Designing a minibinder against a glycosyltransferase

The target is a glycosyltransferase from Alphaproteobacteria.

Target sequence: MNRRPEGFEKPRIVPPAKQVPDLSFVIPAFNEAGNIARTVAQVEAHARRLVPSFEIIIVDDGSLDGTFEESRELCARYPLRVLRLSRNFGKEHAIMAGLERTVGSAVVILDADLQEPLFHLET

Starting binder sequence: MKDRKIIIYFGGSDFIIKFKIKKKEYIFKVENGKFIFIDSNGKESEIKSLDELLKYVLYILKNQ

In silico complex, binder last:
Amino acid sequence: MNRRPEGFEKPRIVPPAKQVPDLSFVIPAFNEAGNIARTVAQVEAHARRLVPSFEIIIVDDGSLDGTFEESRELCARYPLRVLRLSRNFGKEHAIMAGLERTVGSAVVILDADLQEPLFHLET
Amino acid sequence: MKDRKIIIYFGGSDFIIKFKIKKKEYIFKVENGKFIFIDSNGKESEIKSLDELLKYVLYILKNQ
Repeated sequence: MNRRPEGFEKPRIVPPAKQVPDLSFVIPAFNEAGNIARTVAQVEAHARRLVPSFEIIIVDDGSLDGTFEESRELCARYPLRVLRLSRNFGKEHAIMAGLERTVGSAVVILDADLQEPLFHLET
Repeated sequence: MKDRKIIIYFGGSDFIIKFKIKKKEYIFKVENGKFIFIDSNGKESEIKSLDELLKYVLYILKNQ
């Protein structure tokens, strides 16, 4: 018996960002276990300092490793959503799937691994 | 042209993304591992951090 992912079907009656967030982050991920938590933490930390309101959407592109499980655990720590694709469709398809779910005025698409130039210049 | 979402890919592959907001044209591109923003006047600036990217995006949103 197949179970639909229910954790992201309906937002809870939690008052997150008021209306339309300023930014939506889309993070496509395929076999990024070990990277995704670090990347999300960095994105959240930077956005929290600079962006009045934002949302994060992780798109698990049918990963074969622990990527989905790590992403789901992040939902307990951060107000973010995880979209799981039924199989690997490729990065472009995963990005488009995430874009369909965004409500922000602008969308920033980031790779699930660390962006070396961004983190190199942090200090 | 209608105001639509700004979509920026800030990844490791070479890309050129062009978009228009209120008749102004902006370009984000990755070239030789560098992230470059080109404003509506053609001025190029290298984006060296996520903070800089976010500031440019917010600036564009605020001034549209």

Every structure and every effect on binding described here is a computational prediction, and none has been measured.

The first candidate makes the substitutions L50R and L58A in the binder's helix, and it is a poorer predicted binder than the starting design. Originally, binder L50 rests against target V43 and H46, and binder L58 against target L50 and V51. The candidate cannot be placed reliably on the target. Putting a charge on a largely nonpolar surface and shortening a leucine could each be costly. The starting design remains the incumbent, the best so far, on which each new candidate is built.

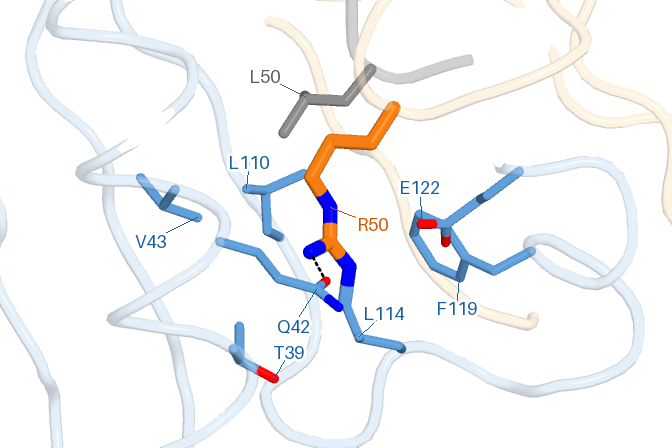
L50R is shown with the old side chain in gray, the new one in orange and target residues, including V43, L110, L114 and F119, in blue. The close-ups each come from a single predicted structure, whose polar contacts are dashed; only those that persist from model to model count as bonds in the text.

K48R, in a binder loop, leaves predicted affinity about where it was. The lysine only grazes target L118, and the arginine brushes P117, L118 and L121. Despite small gains in contact elsewhere, exchanging positive residues at the rim seems to matter little, and the incumbent stays.

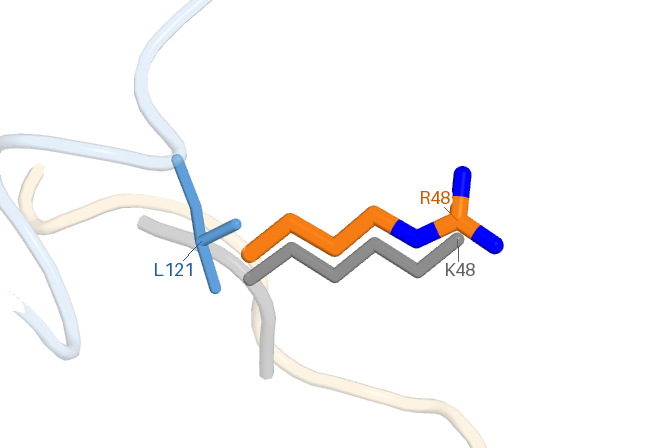
K48R is shown near target L121.

With F10L, in the binder's first strand, computed binding is essentially unchanged. Leucine keeps the backbone hydrogen bond to target I109 and the contact with L110, and it also reaches V108. Elsewhere, some nonpolar contacts form and some hydrogen bonds disappear. An aromatic ring appears unnecessary here, but the substitution is not kept.

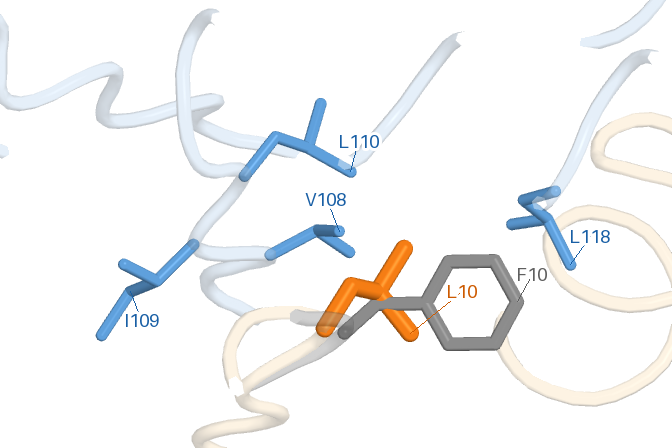
F10L is shown with target V108, I109, L110 and L118.

The next candidate pairs Y9R in the first strand with G12K in the following loop, and the modelled interface improves. Y9 hydrogen-bonds to target K91 and D111 and lies against I109. Arginine instead forms a salt bridge with target E92 and lays its long chain against I95 and I109, though it comes close to the like charge of K91. G12's backbone hydrogen bond to target D111 gives way to light contact between K12 and target D111 and D113. Positive charge plausibly suits this acidic region, although neither substitution can be credited alone. Both enter the incumbent.

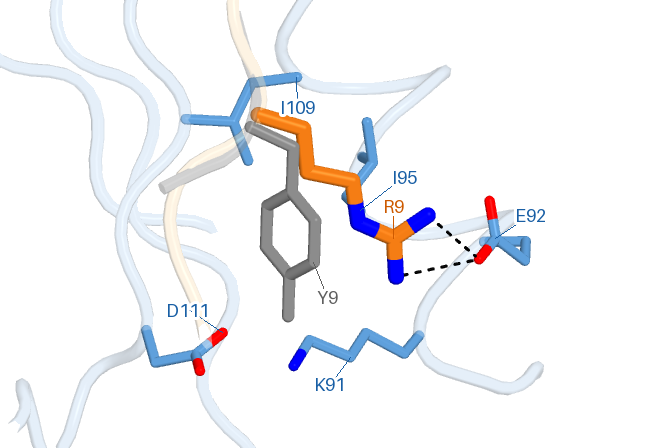
Y9R is shown with target K91, E92, I95, I109 and D111.

L58E, in the helix, is expected to hurt binding. The incumbent's leucine contacts target V51, whereas the glutamate version has no dependable docked position. The likely reason is that a carboxylate gives up favorable contact with water and gets little back from a valine. The leucine is retained.

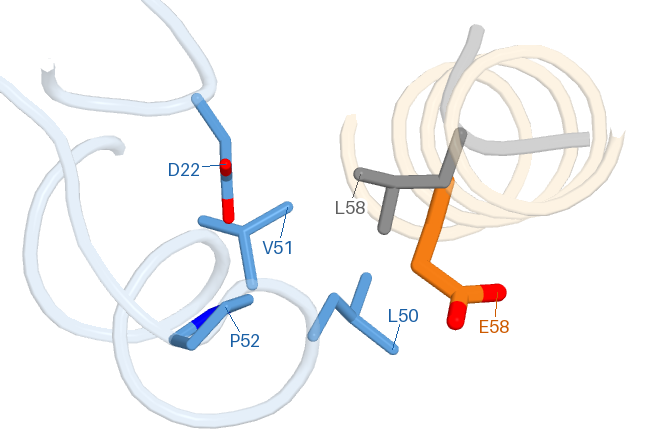
L58E is shown with target D22, L50, V51 and P52.

Combining F10M in the strand with L58M in the helix makes little difference to predicted affinity. M10 preserves the phenylalanine's backbone bond to target I109 and its contacts with L110 and L118. M58 still meets target V51 and extends to P52. Flexible, nonpolar methionine seems an adequate stand-in at both sites, and the incumbent is unchanged.

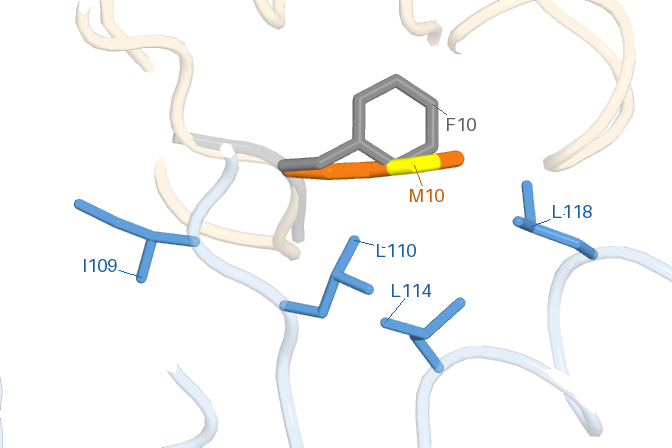
F10M is shown with target I109, L110, L114 and L118.

Computed binding goes down sharply with the helix substitutions L54V and L58Q. In the incumbent, L54 nestles among target F25, H46 and L50, while L58 touches V51. With both replaced, the binder's placement becomes uncertain. Valine is shorter and less favorable in a helix, and glutamine is polar, so both may weaken this hydrophobic face. Neither is adopted.

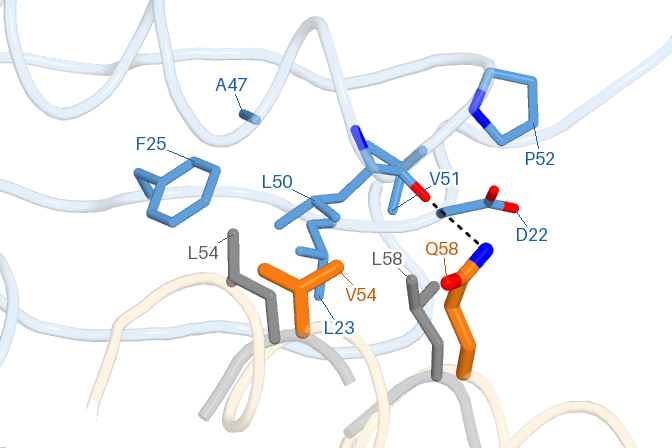
L54V and L58Q are shown with target residues including F25, A47, L50 and V51.

I8A, in the first strand, has no clear effect on the modelled interface. Position 8 hydrogen-bonds through its backbone to target V107 and I109, pairing strand with strand as in a β-sheet, and alanine does the same. Binder R9 loses contact with target I95, and binder L50 with target V43. The isoleucine side chain seems dispensable, but the incumbent keeps it.

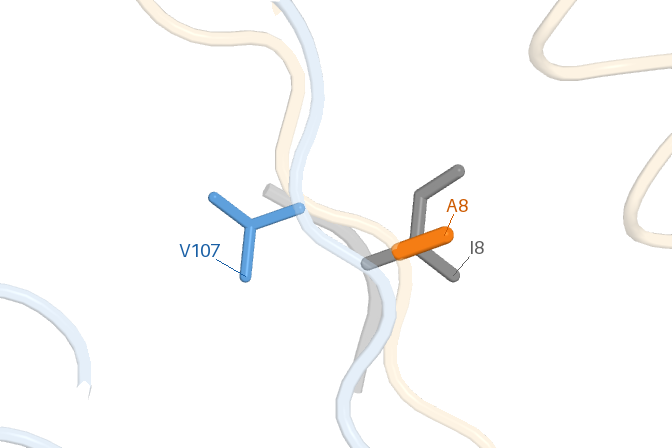
I8A is shown beside target V107.

When I8P and R9K are made together in that strand, predicted affinity falls. The incumbent has I8's backbone bonds to target V107 and I109 and R9's salt bridge with E92, but the candidate yields no trustworthy complex. Proline lacks the amide hydrogen used in strand pairing, which makes it the likelier cause, though the shorter lysine may contribute. Both are discarded.

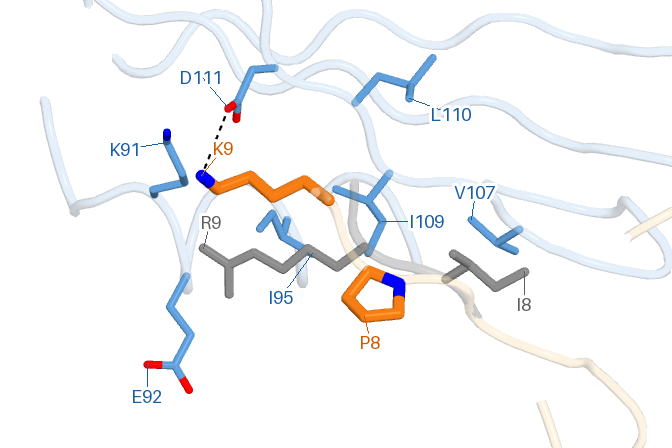
R9K and I8P are shown with target residues including E92, I95, V107 and I109.

The loop substitution K48L is expected to neither help nor hurt. Lysine skims target P117 and L118, and leucine skims these and L121, while binder L50 gains contact with target F119. Position 48 is probably too peripheral for its charge to matter, and the incumbent stands.

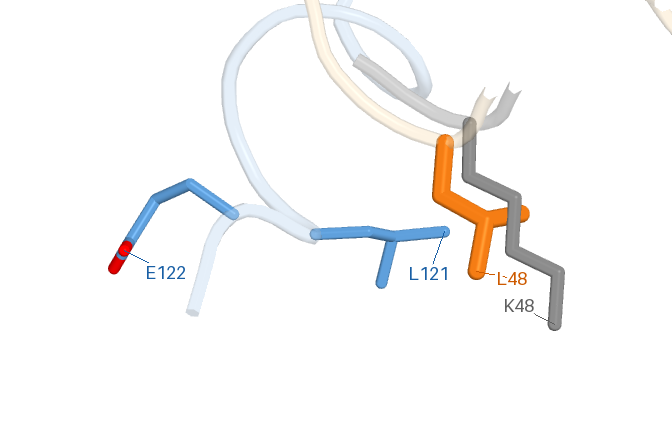
K48L is shown near target L121 and E122.

With F10K in the strand and G11H in the adjoining loop, the modelled interface deteriorates. Beforehand, F10 sits against target L110 and L118, and G11 lies lightly against D111. Afterward, no binding arrangement is well supported. Lysine would bring a charge among leucines, and histidine may crowd a turn that suits glycine. The pair is dropped.

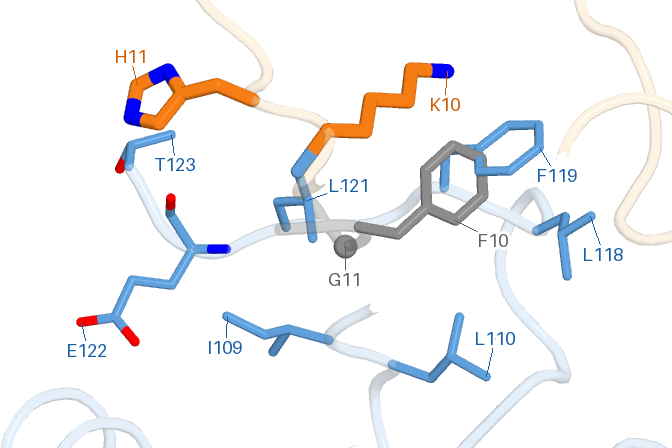
F10K and G11H are shown with target residues including I109, L110, L118 and F119.

K5R, in the loop before the first strand, and V30N, in the third strand, together give a better predicted binder. K5 hydrogen-bonds to target T102, including its backbone, and touches V107. Arginine keeps the T102 bonds and adds the backbone of L99, while giving up the V107 contact. Binder L50 also picks up target F119. Position 30 has no persistent target contact in either form. Arginine's capacity to donate hydrogen bonds is a plausible explanation, but an indirect effect of N30 cannot be excluded. Both are carried forward.

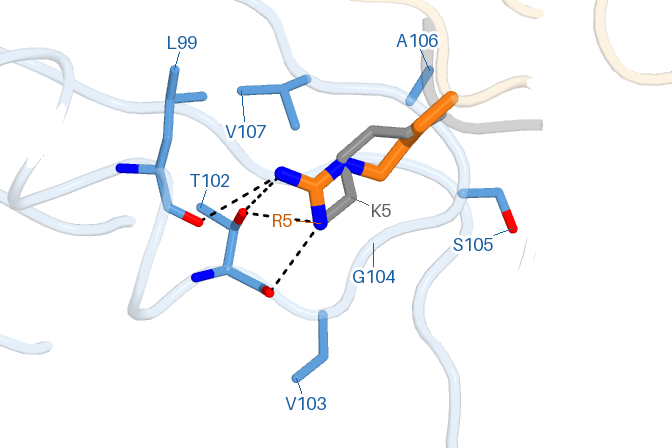
K5R is shown with target L99, T102, V103, G104 and their neighbors.

I8A is now made in this new incumbent, and predicted affinity rises greatly. The backbone bonds to target V107 and I109 persist, and neighboring binder I7 loses contact with target L99 and V107. These contacts do not explain the gain. The same substitution was neutral before K5R and V30N, which suggests that its effect depends on the surrounding sequence. A8 joins the incumbent.

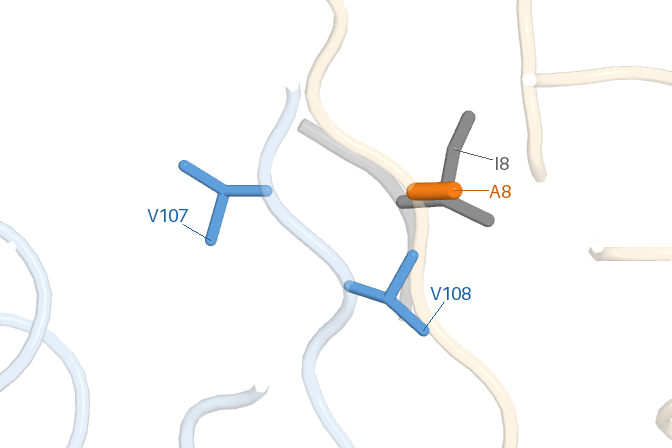
I8A is shown with target V107 and V108.

K12H in the loop, together with L54F in the helix, sends computed binding down. Histidine keeps the backbone bond to target D111 but loses the salt bridge that K12 makes with D113 in the current incumbent. L54 contacts target F25 and L50, and phenylalanine adds V43, H46 and A47. However, the binder shifts on the target, with R5 and I6 changing partners. The bulky ring, the lost charge or both may be responsible, so more contact need not mean a better fit. The incumbent holds.

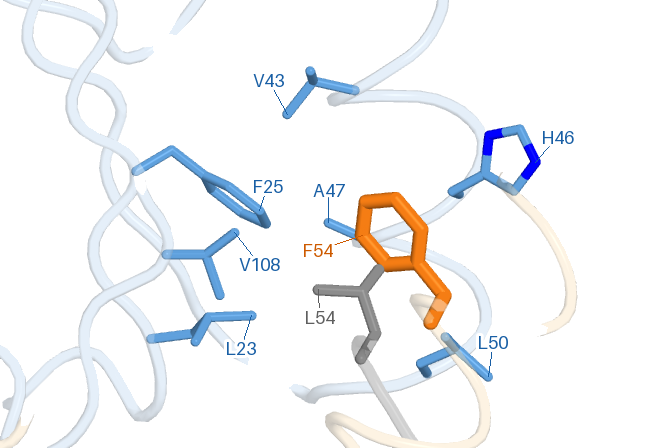
L54F is shown with target residues including F25, V43, H46, A47 and L50.

I17Y in the second strand and L50I in the helix leave the modelled interface about as good as before. Tyrosine reaches target I109, where I17 had no lasting contact. Binder L50 touches target V43, H46, L110 and F119, whereas isoleucine retains only H46. A gain and a loss may be cancelling, or both may be minor. Neither substitution is kept.

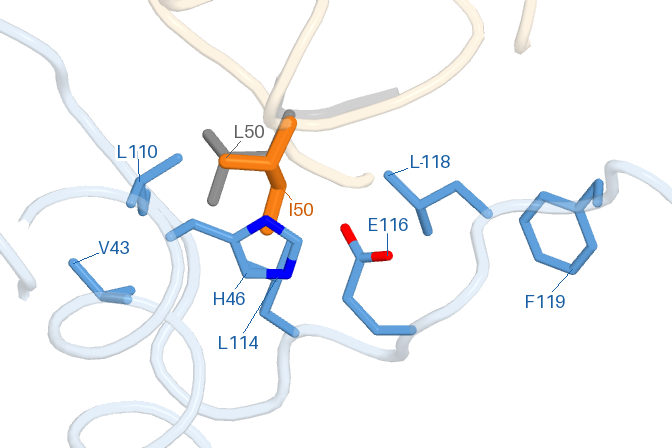
L50I is shown with target residues including V43, H46, L110 and F119.

Predicted affinity holds steady with I6V in the first strand. Valine, like isoleucine, rests on target A106 and pairs its backbone with V107. Both are β-branched residues well suited to strands, and the extra carbon apparently adds little. The incumbent keeps I6.

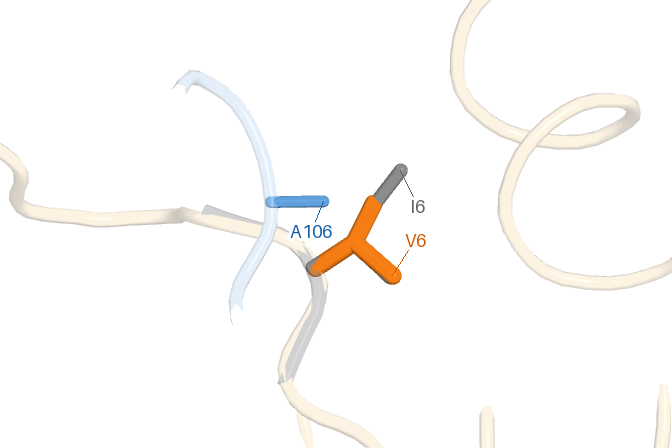
I6V is shown beside target A106.

F10S in the strand and K12V in the loop produce a much poorer predicted binder. Serine keeps the backbone bond to target I109, still touches L110 and gains a hydrogen bond to the backbone of D111, but it loses L118. Valine gives up K12's bonds to target D111 and D113. The binder also shifts, so that I6 and A8 no longer pair with target V107. Losing nonpolar bulk and a salt bridge together may let the strand slip, and the candidate is set aside.

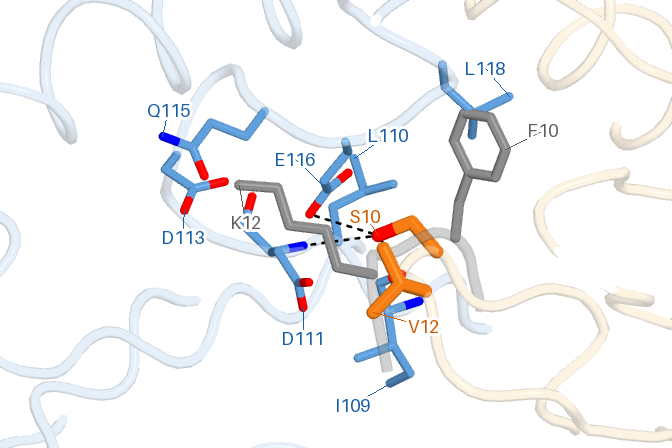
F10S and K12V are shown with target residues including L110, D111, D113 and L118.

D51E, in the helix, barely moves computed binding. Aspartate hydrogen-bonds to target H46, forms a salt bridge with target R49 and touches target L50. Glutamate keeps only the L50 contact. Those polar bonds may be worth little, perhaps because water competes for them, and the incumbent stays.

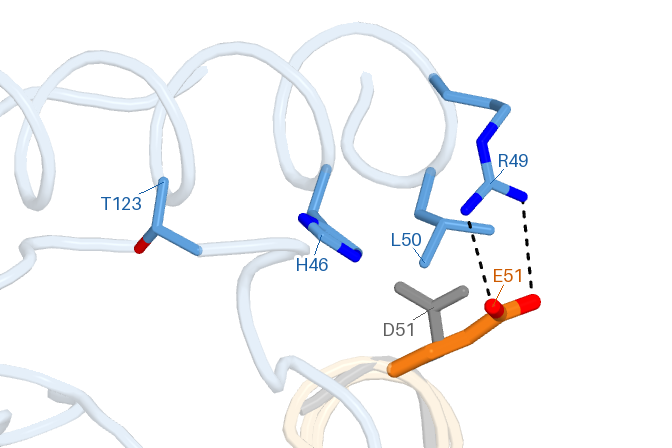
D51E is shown with target H46, R49, L50 and T123.

The best design overall carries K5R, I8A, Y9R, G12K and V30N. It is a far better predicted binder than the starting design, and its interface is modelled with confidence.

Final binder sequence: MKDRRIIARFGKSDFIIKFKIKKKEYIFKNENGKFIFIDSNGKESEIKSLDELLKYVLYILKNQ

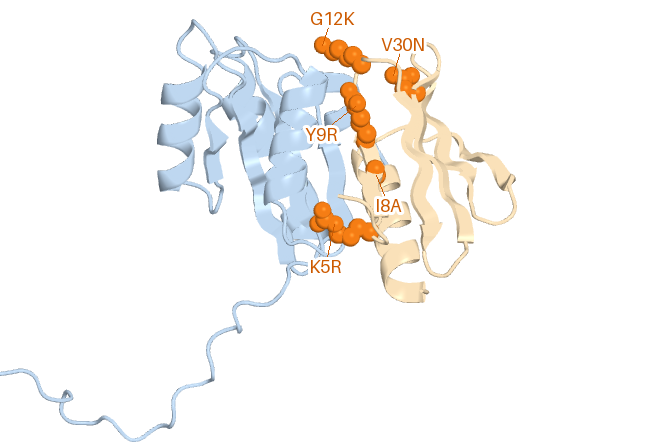
The whole final complex is shown with the target in pale blue, the binder in pale orange and the side chains that differ from the start as orange spheres.

For this target, the predictions favor a binder strand whose positions 6, 8 and 10 pair through the backbone with target V107 and I109. Position 6 accepts isoleucine or valine, and position 8 does best as alanine once R5 and N30 are present. Position 10 suits a sizeable nonpolar residue, such as phenylalanine, leucine or methionine, against target L110. Along this strand and its flanking loops, the favored designs carry long, positive side chains: R5 by target T102, R9 by E92 and K12 by D113. Each of these arrived with another substitution, so its individual worth is inferred.

The predictions also favor a hydrophobic helix face, with binder L50 against target V43, H46, L110 and F119, binder L54 against target F25 and L50, and leucine or methionine at 58 against target V51. Binder L61 extends this face to target S105 and A106, though it was never varied. Position 48 tolerates different side chains, and position 51 accepts either acidic residue. The clearest thing to avoid is a negative charge at 58. Paired substitutions also argue against proline at 8, polar or charged residues at 10, a charge at 50, a small or polar residue at 58, resizing L54 and removing the positive charge at 12.